The target is the molybdopterin synthase sulfur carrier subunit from Acidobacteriota, a small protein that delivers sulfur during molybdenum cofactor synthesis. The site spans several strands, adjoining loops and a short helical stretch, and the binder is a 125-residue nanobody.

Target sequence: MALVFHIPSPLRVFAEGKAEVILEVPAATMGEALAALWTRHPGLRDRIVTEQGEVRQYVNIFVGDGNIRDLAGLATPVLDGCEIMIVPSVAGGKN

Starting nanobody: QVQLVESGGGSVQAGGSLRLSCVASGDTSDLYSFGWFRQAPGKEREGVAALNVRRDRTYYADSVKGRFTVSLDNAKNTVYLQMNSLKPEDTALYYCAASDLSPSFSINEAFFQYWGQGTQVTVSA

All structures and binding effects here, however believable, are computed predictions rather than measurements. Each step makes replacements in the parent, the best nanobody so far, numbered sequentially rather than by an antibody scheme.

## Step 1: p.Tyr32Ser + p.Asp100Glu

In CDR1, Tyr32 hydrogen-bonds to target Arg12 and lies against it and Ala19. In CDR3, Asp100 rests on target Pro8 and Ser9 and hydrogen-bonds to Ser9 and Arg12.

The variant is less likely to bind, by the model, and is dropped. It has no reliable placement; losing the ring or lengthening the acid could be responsible.

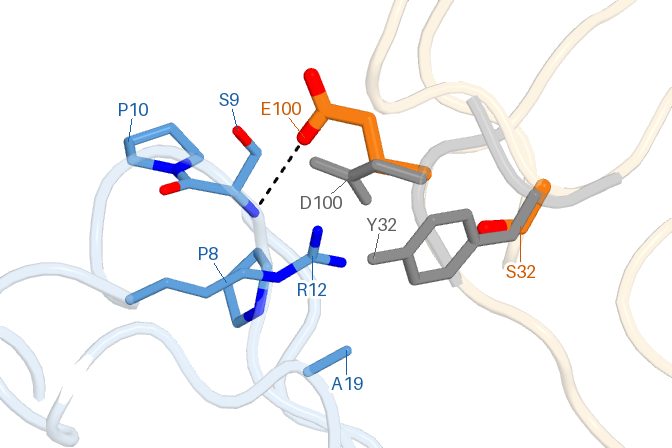
Replacements p.Tyr32Ser + p.Asp100Glu near target Pro8, Ser9 and Arg12, with old side chains gray, new ones orange and target residues blue. Each close-up shows one of several predicted models, with close polar atoms joined by dashes; the text follows the consensus of the predictions, so the two can differ.

## Step 2: p.Ser102Gly + p.Phe105Tyr + p.Glu109Lys + p.Gln113Ala

Within CDR3, Phe105 contacts target Gly64 and Glu83, Ser102 grazes target His6 and Glu20, Gln113 brushes target Val87, and Glu109 has no lasting partner.

Superior by the score, this becomes the parent. Gly102 grazes His6, the other three make no stable contact, and Tyr32 loses its bond to target Arg12. The contacts leave the gain unexplained.

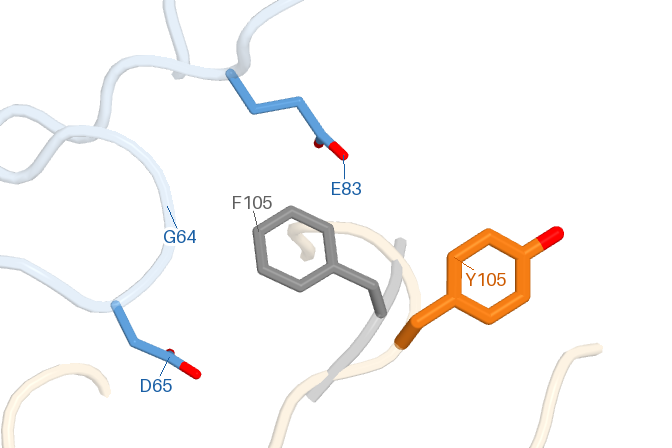
Replacement p.Phe105Tyr beside target Gly64, Asp65 and Glu83.

## Step 3: p.Leu31Ile + p.Tyr32Met

In CDR1, Leu31 has no regular partner, while Tyr32 rests on target Ala19.

By the model, this design is more likely to bind, and both replacements stay. Ile31 remains unengaged and Met32 keeps the Ala19 contact, suggesting that a flexible nonpolar chain suffices. Elsewhere, a hydrogen bond to target Ser9 passes from Asp100 to Asp30, and Tyr105 contacts target Gly64 and bonds to its backbone.

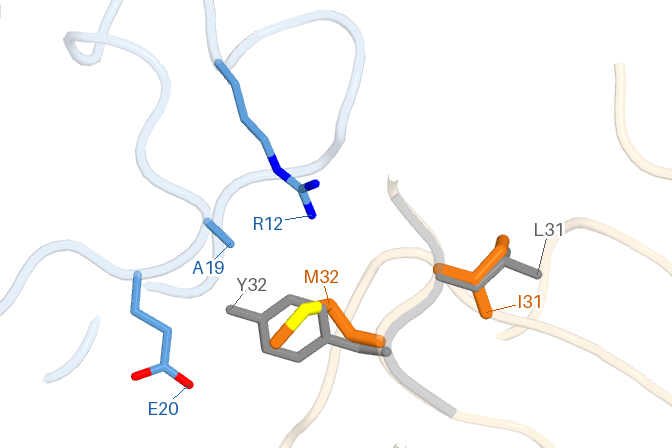
Replacements p.Leu31Ile + p.Tyr32Met near target Arg12, Ala19 and Glu20.

## Step 4: p.Ser104Phe + p.Phe111Leu

Ser104 hydrogen-bonds to target Glu83 through both backbone and side chain. Phe111 covers target Phe62, Met85 and Val87.

The pair is far inferior by the score and is discarded. No dependable complex emerges, perhaps because one replacement removes a hydroxyl from an acidic partner while the other shrinks a hydrophobic contact.

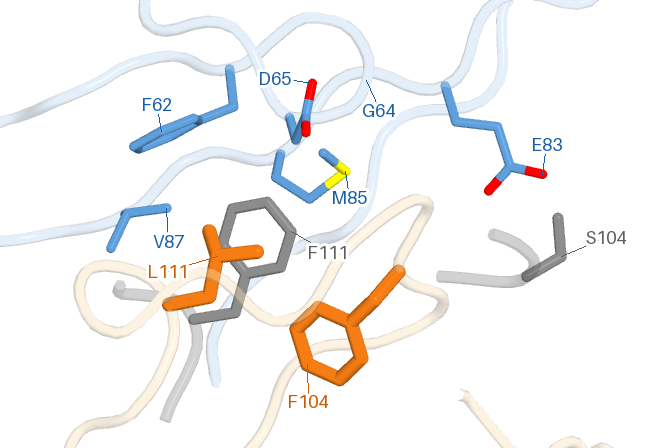
Replacements p.Ser104Phe + p.Phe111Leu near target Phe62, Glu83, Met85 and Val87.

## Step 5: p.Asp30Asn + p.Asp100Thr

Both aspartates hydrogen-bond to target Ser9 and Arg12. Asp30, in CDR1, also forms a salt bridge with Arg12, and Asp100 touches target Pro8.

The model makes binding much less likely, so the parent stays. The variant's position is uncertain; removing two negative charges near an arginine plausibly hurts.

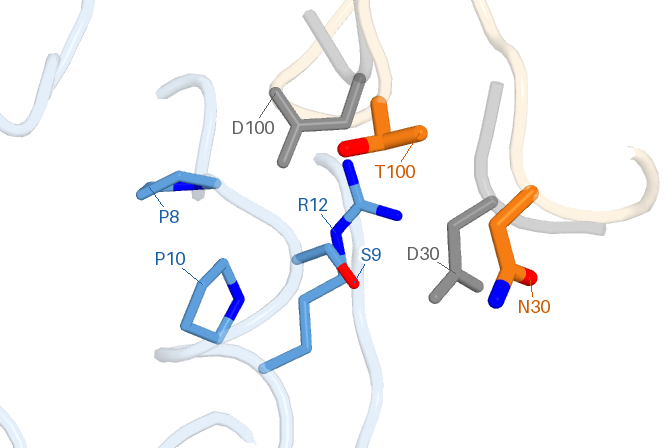
Replacements p.Asp30Asn + p.Asp100Thr, laid onto the parent's pose, near target Ser9 and Arg12.

## Step 6: p.Gly102His + p.Ser104Tyr

Gly102 only skims target His6 and Glu20, whereas Ser104 holds target Glu83.

This variant, much inferior by the score, is rejected. His102 bonds to His6 and Glu20, and Tyr104 to Glu20, but Tyr104 merely leans on Glu83. Leu101 and Pro103 leave target Met85, and Asp30 loses its salt bridge. The bulkier residues may displace the loop, so new hydrogen bonds need not mean progress.

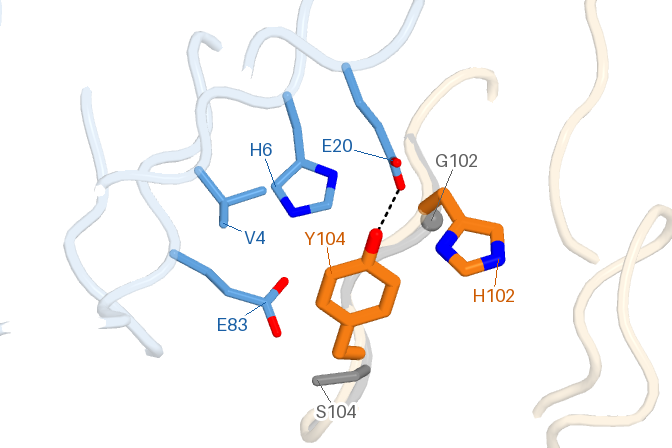
Replacements p.Gly102His + p.Ser104Tyr near target His6, Glu20 and Glu83.

## Step 7: p.Phe34Val + p.Arg57Ser + p.Ser106Ala + p.Ile107Leu

Ser106 in CDR3 hydrogen-bonds to target Asp65, and Arg57 in CDR2 brushes target Glu20. Phe34 and Ile107 have no consistent partner.

Binding becomes more likely, by the model, and all four carry forward. None contacts the target steadily, and Asp30's salt bridge is lost. However, Pro103 gains target His6 and Asn108 bonds to Asp65's backbone, so the benefit may be indirect.

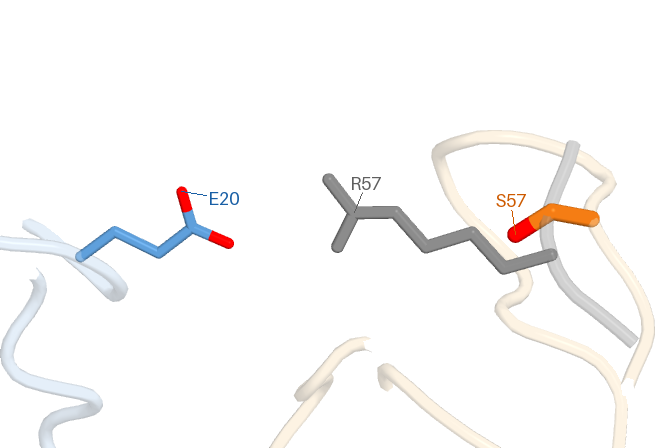
Replacement p.Arg57Ser near target Glu20.

## Step 8: p.Gly102Ile + p.Pro103Asn + p.Tyr105Phe + p.Asn108Ser

Gly102 skims target His6 and Glu20, and Pro103 sits on target His6 and Met85. Tyr105 lies against target Gly64 and Asp65, and Asn108 bonds twice to Asp65.

The result is far inferior by the score and is set aside. It docks unreliably. Losing proline's rigidity or asparagine's reach could matter, but the four effects cannot be separated.

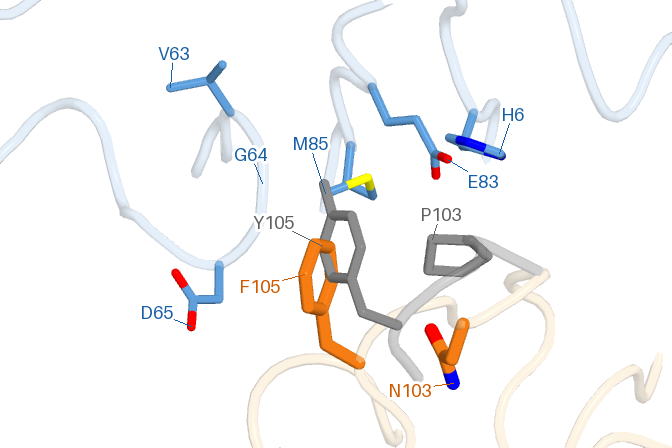
Replacements p.Pro103Asn + p.Tyr105Phe near target His6, Gly64, Asp65 and Met85.

## Step 9: p.Asp100Glu + p.Leu101Phe + p.Gly102Ile + p.Tyr105Ile

Asp100 engages target Pro8, Ser9 and Arg12, while Leu101 nestles against target His6, Pro8 and Met85. Gly102 skims target His6 and Glu20; Tyr105 meets target Gly64 and Asp65.

By the model, this variant is far less likely to bind, and it is dropped. No convincing arrangement appears; enlarging three consecutive residues may overcrowd the interface.

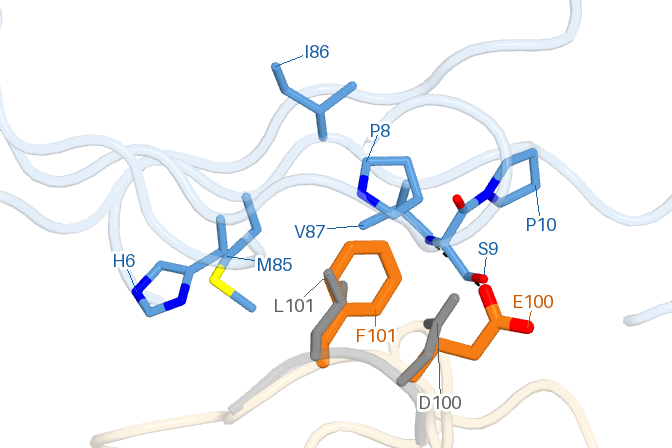
Replacements p.Asp100Glu + p.Leu101Phe near target His6, Pro8, Ser9 and Met85.

## Step 10: p.Gly102Ser + p.Phe111Leu

Gly102 lightly touches target His6 and Glu20, and Phe111 spans target Phe62, Met85 and Val87.

The score marks this as greatly inferior, leaving the parent unchanged. Ser102 keeps its light contacts and Asp100 gains a bond to target Ser9, but Leu111 misses Val87 and Pro103 loses His6. Leucine may cover the hydrophobic patch too poorly, though serine could contribute.

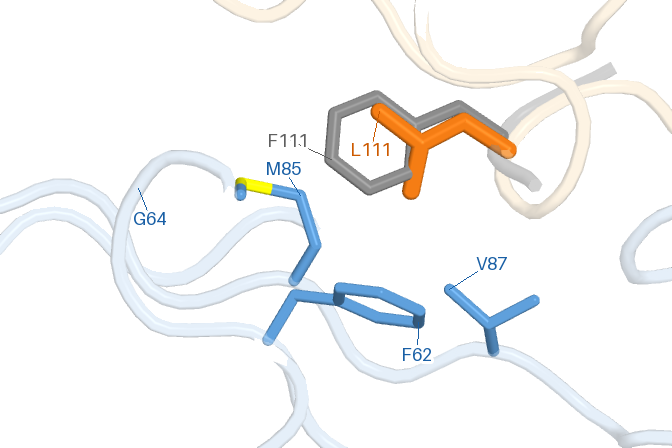
Replacement p.Phe111Leu against target Phe62, Met85 and Val87.

## Step 11: p.Asp100Glu + p.Ser104Asn

Asp100 rests on target Pro8 and Ser9, bonding to Ser9 and Arg12. Ser104 bonds to target Glu83.

This design is much less likely to bind, by the model, and is not kept. Both new residues preserve the hydrogen bonds, and Asp30 regains its salt bridge, but Glu100 loses Pro8. That hardly explains so large a drop; side-chain length may matter.

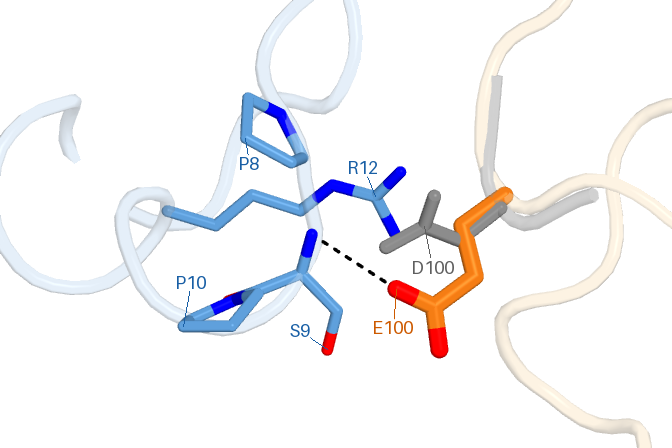
Replacement p.Asp100Glu near target Pro8, Ser9 and Arg12.

## Step 12: p.Asp56Gly + p.Phe112Tyr

Neither Asp56 in CDR2 nor Phe112 in CDR3 consistently touches the target.

The variant is superior by the score and takes over as parent. The new residues also stay clear of the target, so contacts offer no explanation; an effect on loop shape is conceivable.

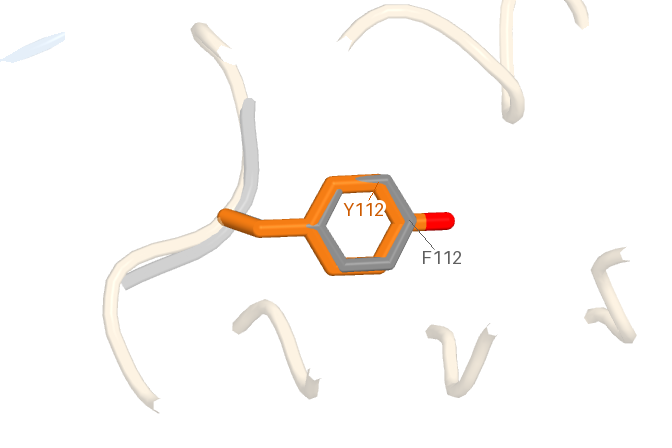
Replacement p.Phe112Tyr, with no target residue close enough to draw.

## Step 13: p.Arg55Thr + p.Gly102Arg

Arg55 in CDR2 forms a salt bridge with target Glu20, which Gly102 skims along with target His6.

Binding is far less likely, by the model, and the parent stands. The variant lacks a trustworthy placement. An arginine at 102 apparently cannot substitute for the one at 55, and may itself crowd the site.

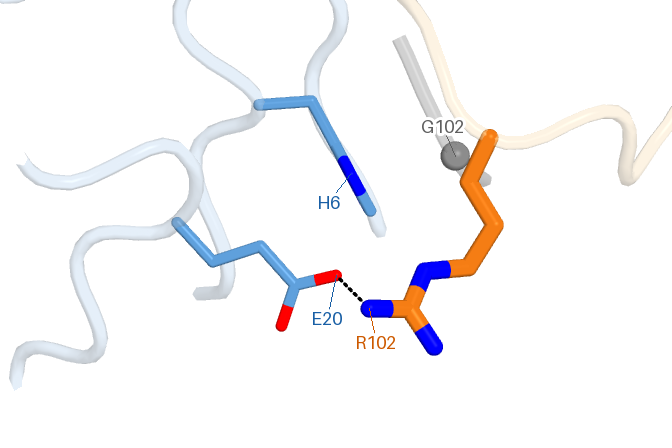
Replacement p.Gly102Arg near target His6 and Glu20.

## Step 14: p.Arg55Lys + p.Gly102Trp + p.Asn108Arg + p.Phe111Leu

Arg55 pairs with target Glu20, and Gly102 skims target His6 and Glu20. Asn108 bonds to target Asp65, while Phe111 covers target Phe62, Met85 and Val87.

Far inferior by the score, the set is abandoned. No reliable complex forms. Although lysine and arginine suit acidic partners, charge probably cannot offset so many changes in shape.

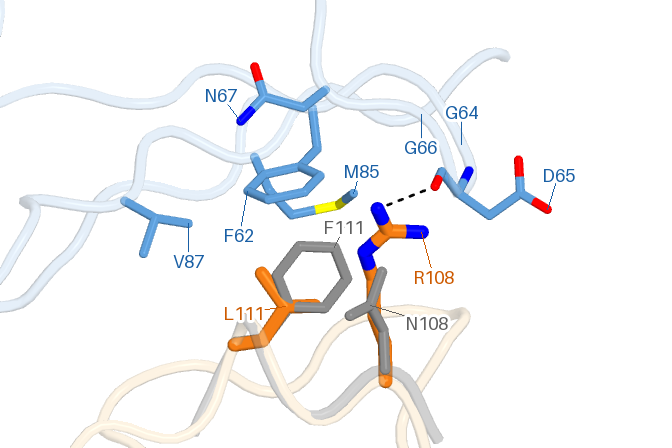
Replacements p.Asn108Arg + p.Phe111Leu near target Phe62, Asp65, Met85 and Val87.

## Step 15: p.Met32Tyr + p.Tyr105Phe

Both replacements restore starting residues. Met32 touches target Ala19, and Tyr105 lies along target Gly64, Asp65 and Glu83.

The model finds this design less likely to bind, so the parent remains. Tyr32 still reaches Ala19, but Phe105 has no lasting contact. The hydroxyl may help seat the ring in these polar surroundings, though it is not tested alone.

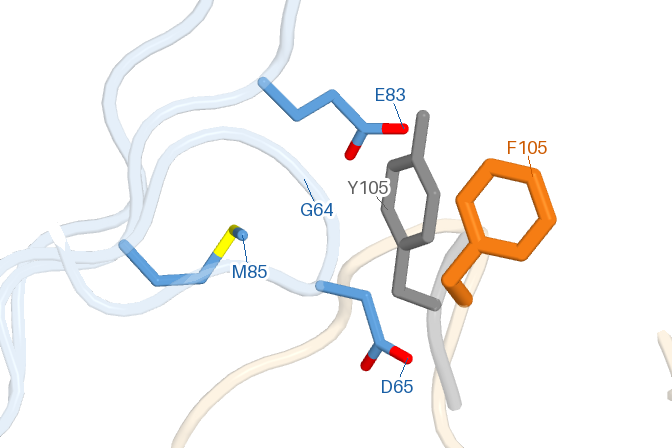
Replacement p.Tyr105Phe beside target Gly64, Asp65 and Glu83.

## Step 16: p.Gly102Phe + p.Phe111Gln

Gly102 grazes target His6 and Glu20; Phe111 lies over target Phe62, Met85 and Val87.

This pair proves much inferior by the score and is rejected. Its docking is uncertain. A polar amide probably suits the hydrophobic patch poorly, and a ring at 102 may lack room.

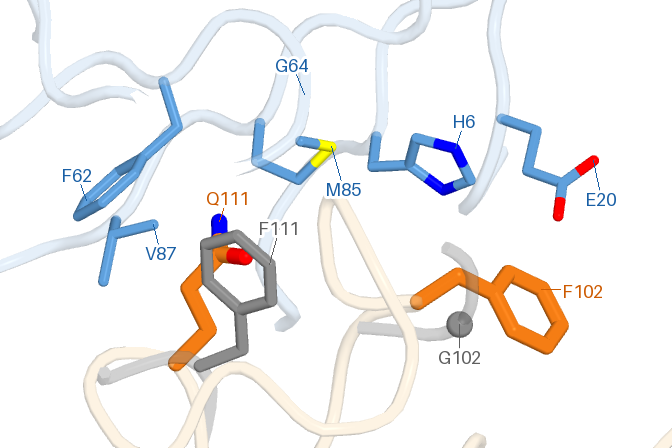
Replacements p.Gly102Phe + p.Phe111Gln, laid onto the parent's pose, near target His6, Glu20, Phe62 and Met85.

## Step 17: p.Arg55Leu + p.Leu101Pro

Arg55 pairs with target Glu20, and Leu101 fits against target His6, Ile7, Pro8 and Met85.

By the model, the variant is much less likely to bind, and it is discarded. No credible placement results. Leucine cannot form the salt bridge, and proline may distort CDR3 while covering less surface.

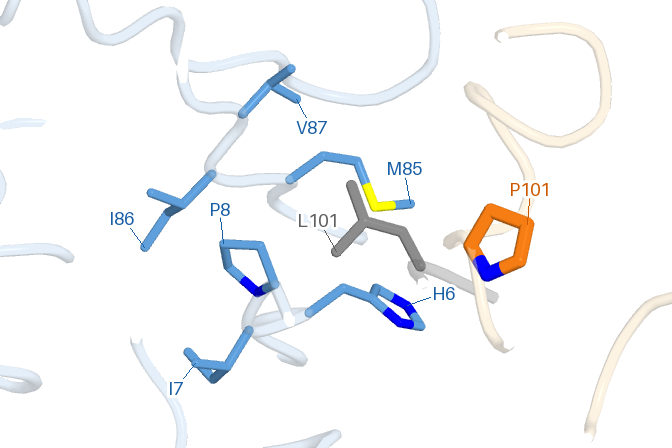
Replacement p.Leu101Pro near target His6, Ile7, Pro8 and Met85.

## What the target wants

The best design comes from step 12 and includes the replacements from steps 2, 3 and 7. It is far superior to the start by the score, with a confidently predicted interface.

Final nanobody: QVQLVESGGGSVQAGGSLRLSCVASGDTSDIMSVGWFRQAPGKEREGVAALNVRRGSTYYADSVKGRFTVSLDNAKNTVYLQMNSLKPEDTALYYCAASDLGPSYALNKAFYAYWGQGTQVTVSA

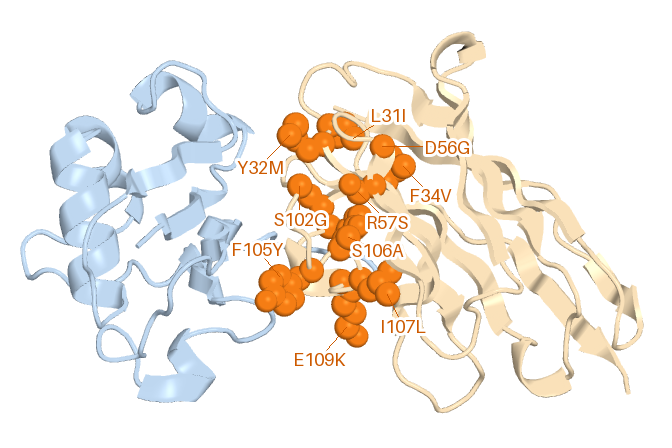
The final complex, with the target pale blue, the nanobody pale orange and side chains differing from the start as orange spheres.

Since replacements always came in groups, individual preferences are inferences. The predictions favor a hydrophobic core in CDR3: Leu101 and Pro103 against target His6 and Met85, Ala110 on target Phe62, and aromatic Phe111 across target Phe62, Met85 and Val87.

Around it, they favor short acids at 30 and 100 near target Ser9 and Arg12, Arg55 opposite target Glu20, small polar Ser104 at target Glu83, and Asn108 at target Asp65. Tyr105 suits the loop at target Gly64, and Met32 suffices against target Ala19.

The predicted gains come from peripheral changes that preserve the central contacts. The predictions argue against bulk at 102 or 104, a longer acid at 100, a smaller or polar residue at 111, and giving up Arg55.